The target is the S1 motif domain of RRP5, an rRNA biogenesis protein from Arabidopsis thaliana. Its binding site spreads over several strands, the adjoining loops and a little of a helix, mixing aromatic and aliphatic side chains with charged ones.

Target sequence: GQCVIGYVYKVDKEWVWLAVSRNVTARIFILDTSCKAHELEEFERRFPIGKAVSGYVLTYNKEKKTLRLVQR

Starting binder, an antibody Fv: VH: EVQLVQSGAEVKKPGSSVKVSCKASGGIFNDYDISWVRQAPGQGLEWMGVIVPMFGVINYAQKFQGRVTITADESTSTAYMELSSLRSEDTAVYYCARSKLRSYGAWYFQYWGQGTLVTVSS VL: NFMLTQPHSVSESPGKTVTISCTRSSGKIEAYYVQWYQQRPGSAPTTVIYDDDKRASGVPDRFSGSIDSSSNSASLTISGLKTEDEADYYCQSDDSDEEADVFGGGTKLTVL

This is the structural model for those sequences.
Amino acid sequence: GQCVIGYVYKVDKEWVWLAVSRNVTARIFILDTSCKAHELEEFERRFPIGKAVSGYVLTYNKEKKTLRLVQR
Amino acid sequence: EVQLVQSGAEVKKPGSSVKVSCKASGGIFNDYDISWVRQAPGQGLEWMGVIVPMFGVINYAQKFQGRVTITADESTSTAYMELSSLRSEDTAVYYCARSKLRSYGAWYFQYWGQGTLVTVSS
Amino acid sequence: NFMLTQPHSVSESPGKTVTISCTRSSGKIEAYYVQWYQQRPGSAPTTVIYDDDKRASGVPDRFSGSIDSSSNSASLTISGLKTEDEADYYCQSDDSDEEADVFGGGTKLTVL
């Protein structure tokens, strides 16, 4: 439930990857972003490298120090 | 235009550590990630980990977690990979490789260093 | 964790067409990008195909990449085989759960 901000460092077909801090990363699944349905085909271009992105914590993987975020 | 030049071959004893350097030229250092990939004699390619210097992101392959340390020094445009607790099966050619950061498409290994042979023997 | 499985070796005659497969053990192949690398003896790998089906600069159009969702595999197809195509070929994709790259085991192509 906590709100977190990160910066885009990688985007693949279904995930946006964010740098949150030097030790913590995050990712957002395509369907959990604020992208509208008609924008999903250009998902990768919606998130340029370095863009600040926020989301709410869904889960945390302690071994990888990776948060899964949602924007809804 | 991007060139990656690695440090020279090394012979190491079991239980010791090795640190391989990878000096980059021909581009902006922080525009790229740096991965380390190794290849044992007669075997395939094995990814070891990556550093993304612009954001300070580091990921290691699970197999090497706890034994590998990847660092980068922007001021010298050099990345390092250190592998500890060496065993004979760590004998391999170690490559650094770089991919330009992209917000579309895959990151793939666009530029490769020449490789560094590390031989672990008693 | 997932694996990419390639045949150990393939062979074909000059002028013919060969296809090298790369099957993903878990997760959908089409959800991730696939790359293909060529490696000649004593050399570092070079990119042949990236982003599933795009040729790297300087790669002849007789090299092509494709994805088959039904078999959960990627393929590298080389038509008009030349003796210079004799090399090891590796597919590569990523593991979204581990933030890691995975290579296939490699395929030795022999041009007879």

All the structures and outcomes here are computed rather than measured, with variants ranked at the predicted interface. Numbering is sequential along each chain. Binder residues are marked VH or VL, and the rest belong to the target. Each design edits the template, meaning the best design so far.

At the start, VH Phe55 and VH Ser103 lie against target Ile49, while VH Val57 and VH Trp107 meet Tyr9. The VL side is more polar, with salt bridges to target Lys10, Lys13, Arg27 and Lys64.

Does tryptophan in place of VH Leu101 reduce how well the binder holds the target? Yes, the predicted hold is reduced. This CDR-H3 leucine only grazes target Tyr9 and Ile49. The variant cannot be placed reliably, so its contacts are unknown, but the larger ring may lack room.

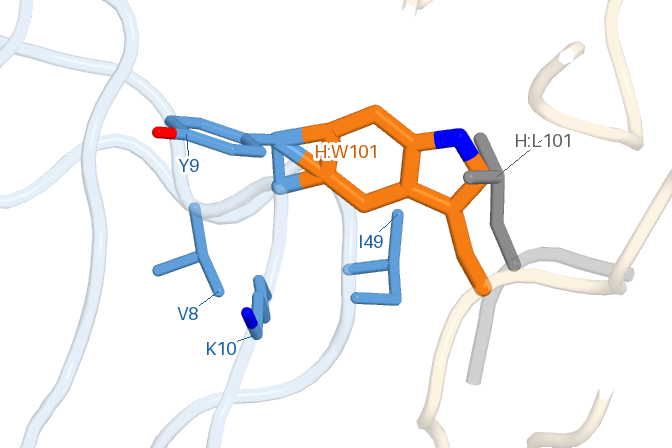
Tryptophan (orange) in place of VH Leu101 (gray), with target Tyr9, Lys10 and Ile49 in blue. Here and below, any dashes link polar atoms that lie close in one sampled model; the text counts only contacts that most of the models share.

Is methionine in place of VH Phe55 likely to hurt the interaction? Yes, it is predicted to hurt. From CDR-H2, the phenylalanine covers a largely hydrophobic patch of target Tyr7, Tyr9, Ala19, Ile49 and Gly50. Methionine yields no dependable pose, and its flexible chain may cover that patch less well than a flat ring.

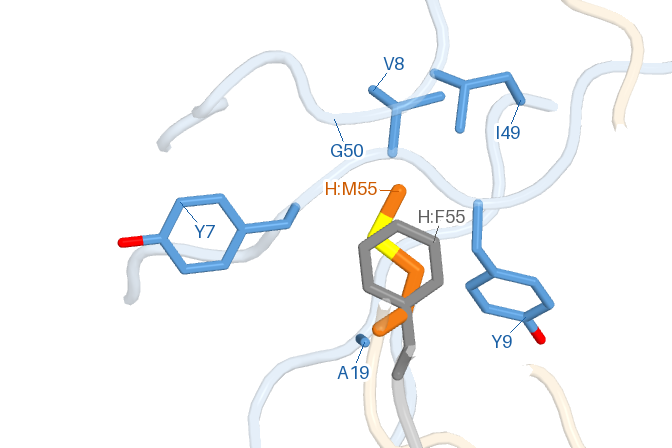
Methionine in place of VH Phe55, with target Tyr7, Tyr9, Ala19 and Ile49.

Say we put glutamate in place of VL Ser96: gain, loss, or no real change in binding? A predicted loss. This CDR-L3 serine has a backbone hydrogen bond with target Arg27, while the variant's placement is uncertain. Another negative charge may be unwelcome in a loop already rich in acidic residues.

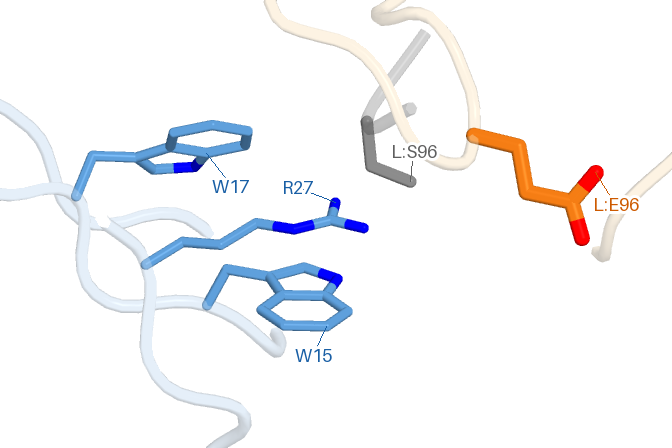
Glutamate in place of VL Ser96, with target Trp15, Trp17 and Arg27.

Would a design with isoleucine in place of VH Ser103 improve on the template? No, it is a large predicted setback. The small CDR-H3 serine rests against target Ile49. No trustworthy pose emerges with isoleucine, whose branched bulk may not fit even beside a hydrophobic neighbour.

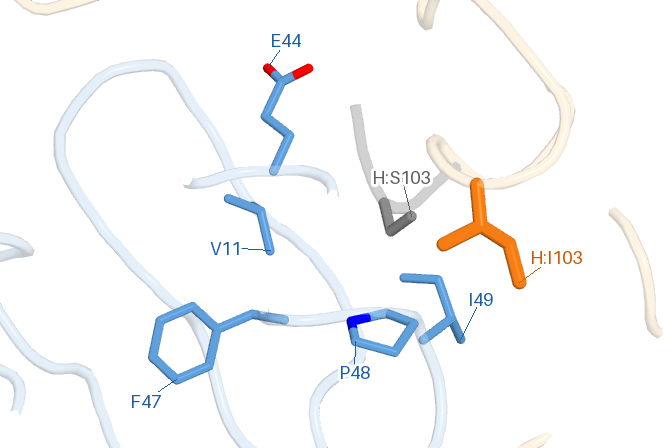
Isoleucine in place of VH Ser103, with target Val11, Glu44, Pro48 and Ile49.

Does tryptophan in place of VH Arg102 compromise binding relative to the template? Yes, predicted binding suffers greatly. The arginine, in CDR-H3, only brushes target Val11 and Ile49, and the variant has no reliable pose. Such faint contacts do not explain so large a loss.

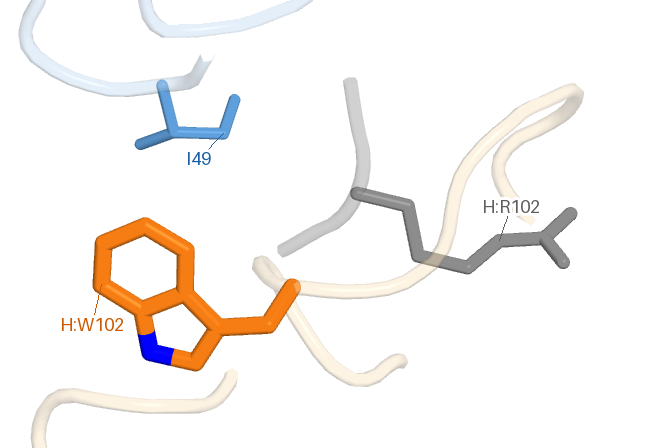
Tryptophan in place of VH Arg102, laid onto the template's pose, with target Ile49.

How does binding fare with arginine in place of VL Lys28? Predicted binding improves. The CDR-L1 lysine has no lasting contact with the target, whereas arginine forms a salt bridge with Glu14. Both are positive, so the benefit probably comes from arginine's longer reach and its broad guanidinium group, which pairs well with a carboxylate. This design becomes the template.

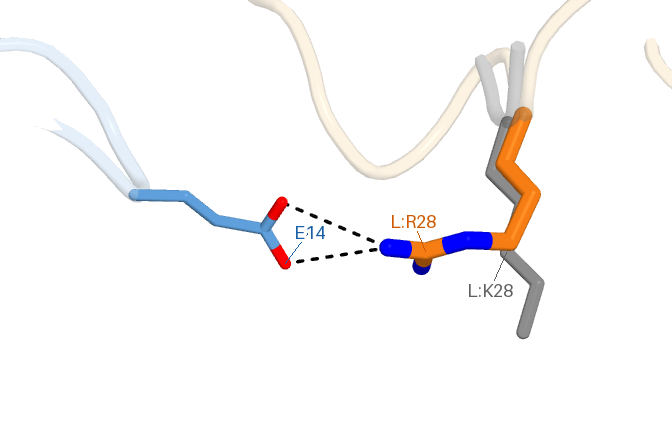
Arginine in place of VL Lys28, with target Glu14.

Does isoleucine in place of VH Phe55 loosen the binder's hold? Yes, the modelled hold is looser. In this template the ring lies against target Tyr9, Ala19, Ile49 and Gly50, while the variant's contacts cannot be assigned. Isoleucine is hydrophobic too, but shorter and branched, so it may span less of the patch.

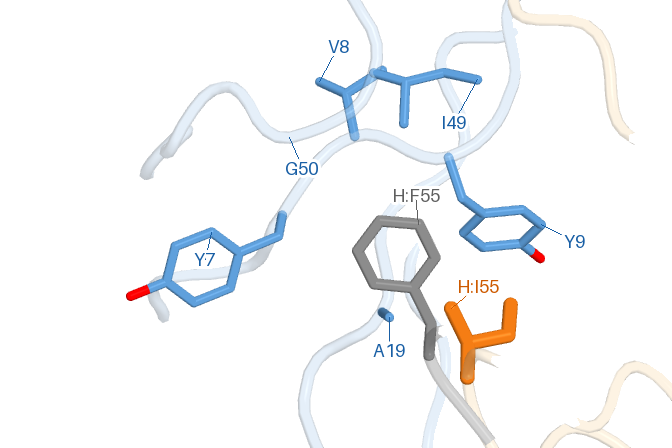
Isoleucine in place of VH Phe55, with target Tyr9, Ala19, Ile49 and Gly50.

Is leucine in place of VH Phe55 likely to harm the interaction? Yes, the predicted harm is large. The ring's packing around target Tyr9 and Ile49 gives way to an unresolved pose. With methionine, isoleucine and leucine all ranking lower, aromatic shape seems to matter beyond hydrophobicity. The contacts do not say why leucine costs so much.

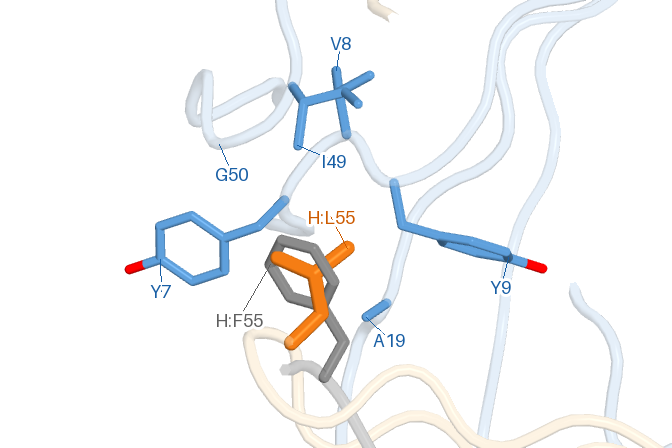
Leucine in place of VH Phe55, with target Tyr9, Ala19, Ile49 and Gly50.

Suppose aspartate stands in place of VL Tyr33: does binding gain, lose or stay level? It is predicted to lose. This CDR-L1 tyrosine leans on target Lys13 and Glu44 and hydrogen bonds to the latter. The variant cannot be positioned with confidence, but aspartate is probably too short to keep those contacts, and its charge could repel Glu44.

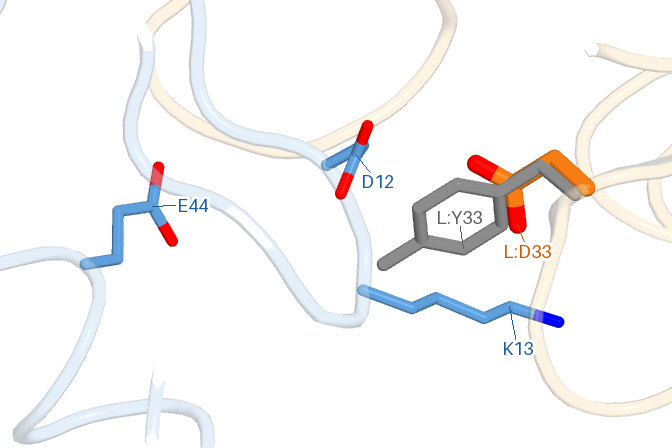
Aspartate in place of VL Tyr33, with target Asp12, Lys13 and Glu44.

Would trading the template for a design with glutamine in place of VL Ala31 be an improvement? No, it is a computed setback. Either side chain at this CDR-L1 position only skims target Lys13 and Glu14, but with glutamine the salt bridge from VL Arg28 to Glu14 disappears. The longer side chain may disturb that pairing while adding little itself.

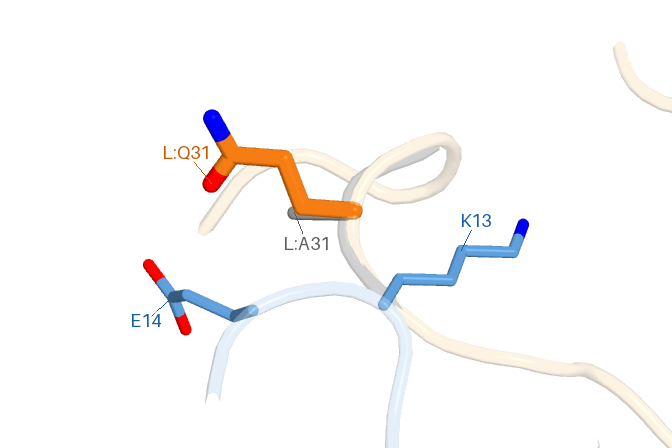
Glutamine in place of VL Ala31, with target Lys13 and Glu14.

Is binding compromised by phenylalanine in place of VH Ser103? Yes, severely, in the prediction. The template's serine nestles against target Pro48 and Ile49, and phenylalanine gives no credible pose. Together with the isoleucine result, this suggests a space too tight for a large side chain.

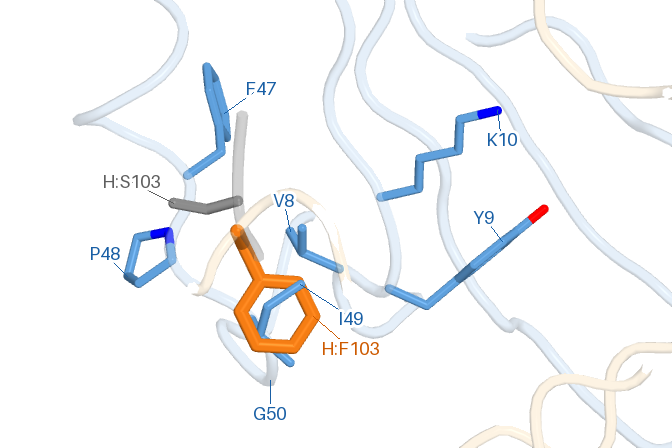
Phenylalanine in place of VH Ser103, laid onto the template's pose, with target Tyr9, Phe47, Pro48 and Ile49.

What is the binding outcome of arginine in place of VH Met54? Computed binding improves. The CDR-H2 methionine makes no consistent target contact, and arginine just reaches Ile49 and Gly50. That light touch hardly explains the gain, though a charged side chain may suit a position at the rim better than a hydrophobic one. The edit joins VL Arg28 in the template.

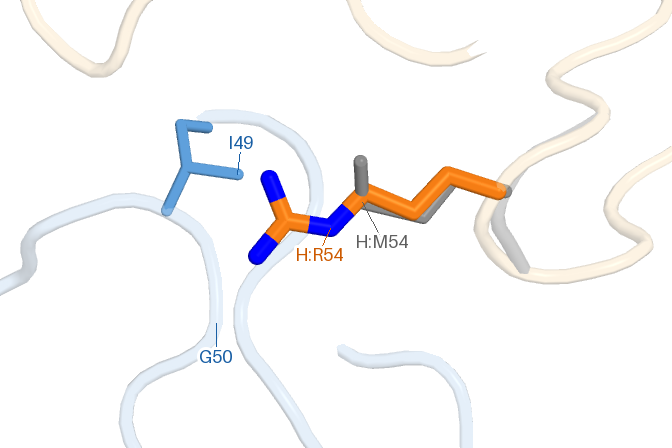
Arginine in place of VH Met54, with target Ile49 and Gly50.

Does aspartate in place of VH Ser103 weaken the hold on the target? Yes, the predicted hold is far weaker. Here serine fits among target Val11, Pro48 and Ile49 and hydrogen bonds to the backbone of Glu44. The variant's pose is uncertain, but aspartate would bring extra size and a charge into mostly nonpolar surroundings. Every replacement tried is larger than serine and lacks its hydroxyl, so either feature may matter.

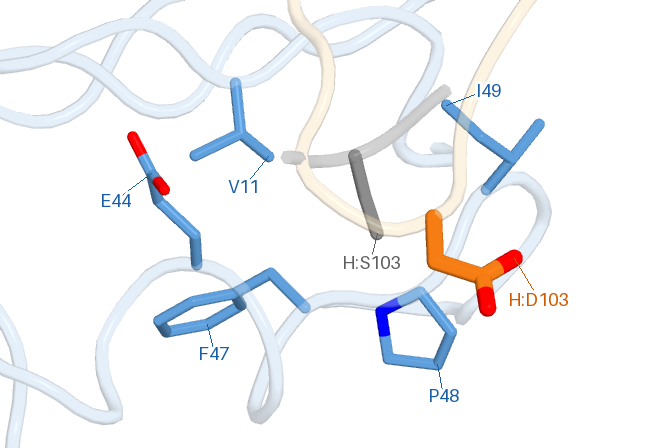
Aspartate in place of VH Ser103, laid onto the template's pose, with target Val11, Glu44, Pro48 and Ile49.

Is tyrosine in place of VL Ser96 likely to hurt the interaction? No, it is predicted to help. In the template, serine has a hydrogen bond to target Asp12 and a backbone hydrogen bond with Arg27. Tyrosine keeps both and lays its ring against Asp12, Trp15 and Trp17, while VL Tyr33 also gains contact with Asp12. The benefit plausibly comes from adding aromatic packing without giving up polar bonds. Glutamate at this position offers no ring and could repel Asp12. The tyrosine is carried into the template.

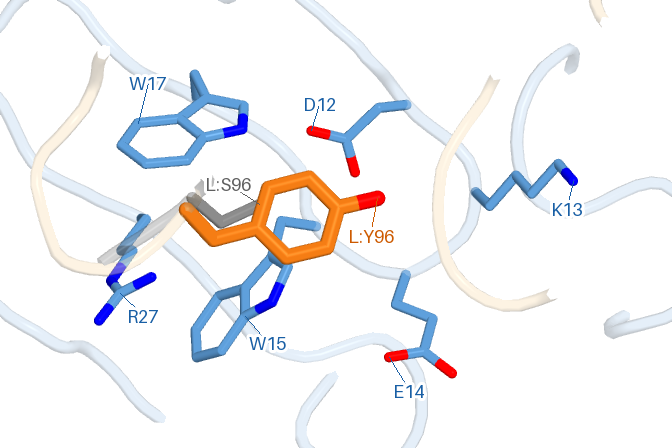
Tyrosine in place of VL Ser96, with target Asp12, Trp15, Trp17 and Arg27.

Say we put methionine back in place of VH Arg54: gain, loss, or no real change? A loss in predicted binding. Arginine's glancing contact with target Ile49 and Gly50 goes, and methionine again finds no regular partner. The preference thus persists with VL Tyr96 present, and the template keeps arginine.

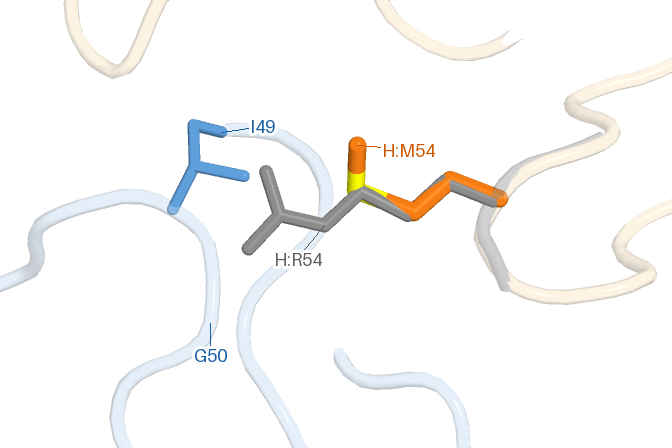
Methionine in place of VH Arg54, with target Ile49 and Gly50.

Would tryptophan in place of VL Glu98 give a better design than the template? No, it is a major predicted setback. Tryptophan retains this CDR-L3 position's backbone hydrogen bond with target Lys64 and adds packing against Glu63 and Lys64. Elsewhere, VH Gly105 gains a backbone-to-backbone hydrogen bond with Val11. However, the neighbouring VL Glu99 loses its packing against Lys64 and Thr66. That loss, or the removal of a negative charge near Lys64, may outweigh the new contacts.

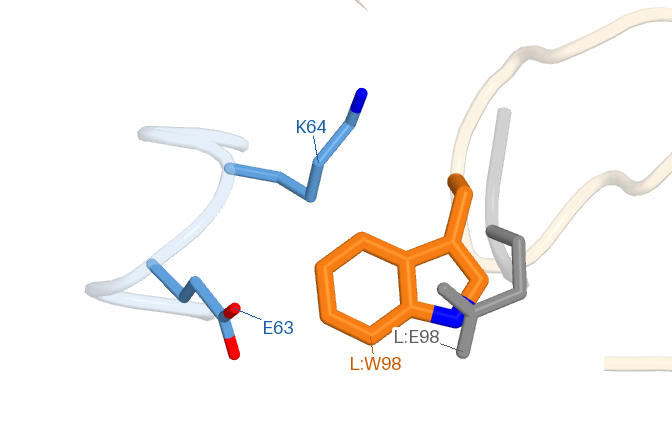
Tryptophan in place of VL Glu98, with target Glu63 and Lys64.

Does tryptophan in place of VL Ala31 compromise binding relative to the template? Yes, modelled binding falls sharply. For all its size, tryptophan only grazes target Lys13 and Glu14, as alanine does. The salt bridge from VL Arg28 to Glu14 is lost, and relief of a like-charge approach between VL Asp94 and target Asp12 apparently does not compensate. Since glutamine costs the same bridge, a small residue here probably leaves the arginine room to pair.

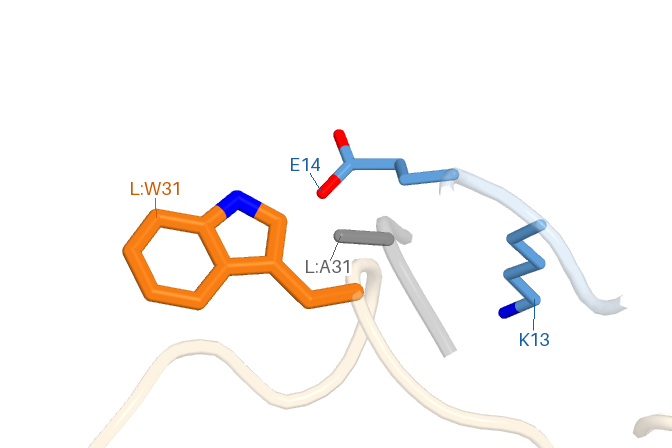
Tryptophan in place of VL Ala31, with target Lys13 and Glu14.

The best design of the series carries arginine in place of VL Lys28, arginine in place of VH Met54 and tyrosine in place of VL Ser96. It ranks far above the start, and its interface is predicted with moderate confidence.

Final sequence: VH: EVQLVQSGAEVKKPGSSVKVSCKASGGIFNDYDISWVRQAPGQGLEWMGVIVPRFGVINYAQKFQGRVTITADESTSTAYMELSSLRSEDTAVYYCARSKLRSYGAWYFQYWGQGTLVTVSS VL: NFMLTQPHSVSESPGKTVTISCTRSSGRIEAYYVQWYQQRPGSAPTTVIYDDDKRASGVPDRFSGSIDSSSNSASLTISGLKTEDEADYYCQSDDYDEEADVFGGGTKLTVL

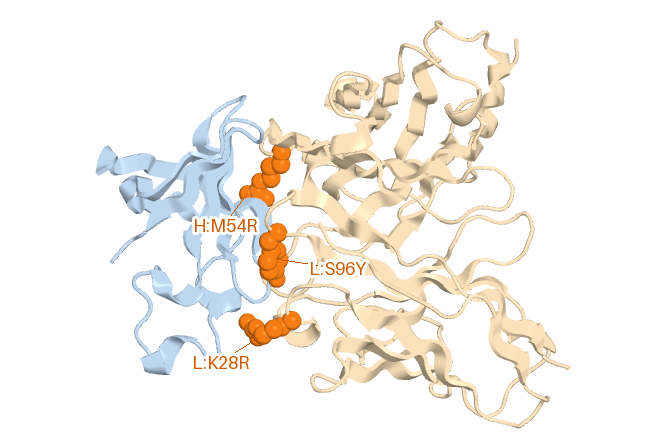
The whole final complex, with the target pale blue, the binder pale orange and the side chains that differ from the start as orange spheres.

On the VH side, the predictions favor a close fit around target Tyr9 and Ile49. That means an aromatic ring at VH Phe55 and a small hydroxyl side chain at VH Ser103. Arginine is preferred to methionine at VH position 54, for reasons the contacts leave unclear.

On the VL side, they favor arginine at position 28 to pair with target Glu14, with a small alanine at position 31. They also favor tyrosines that both pack and hydrogen bond: VL Tyr33 by target Lys13 and Glu44, and VL Tyr96 by Asp12, Trp15 and Trp17. VL Glu98 is best left in place near Lys64. VL Asp52 and VL Asp97 supply salt bridges to Lys13 and Arg27, though no edit tests them.

The predictions disfavor nonaromatic replacements for VH Phe55, added bulk at VH positions 101 to 103 or VL positions 31 and 98, and acidic side chains at VH position 103 or VL positions 33 and 96. A larger side chain appears to pay only where it reaches the target while leaving its neighbours' contacts intact.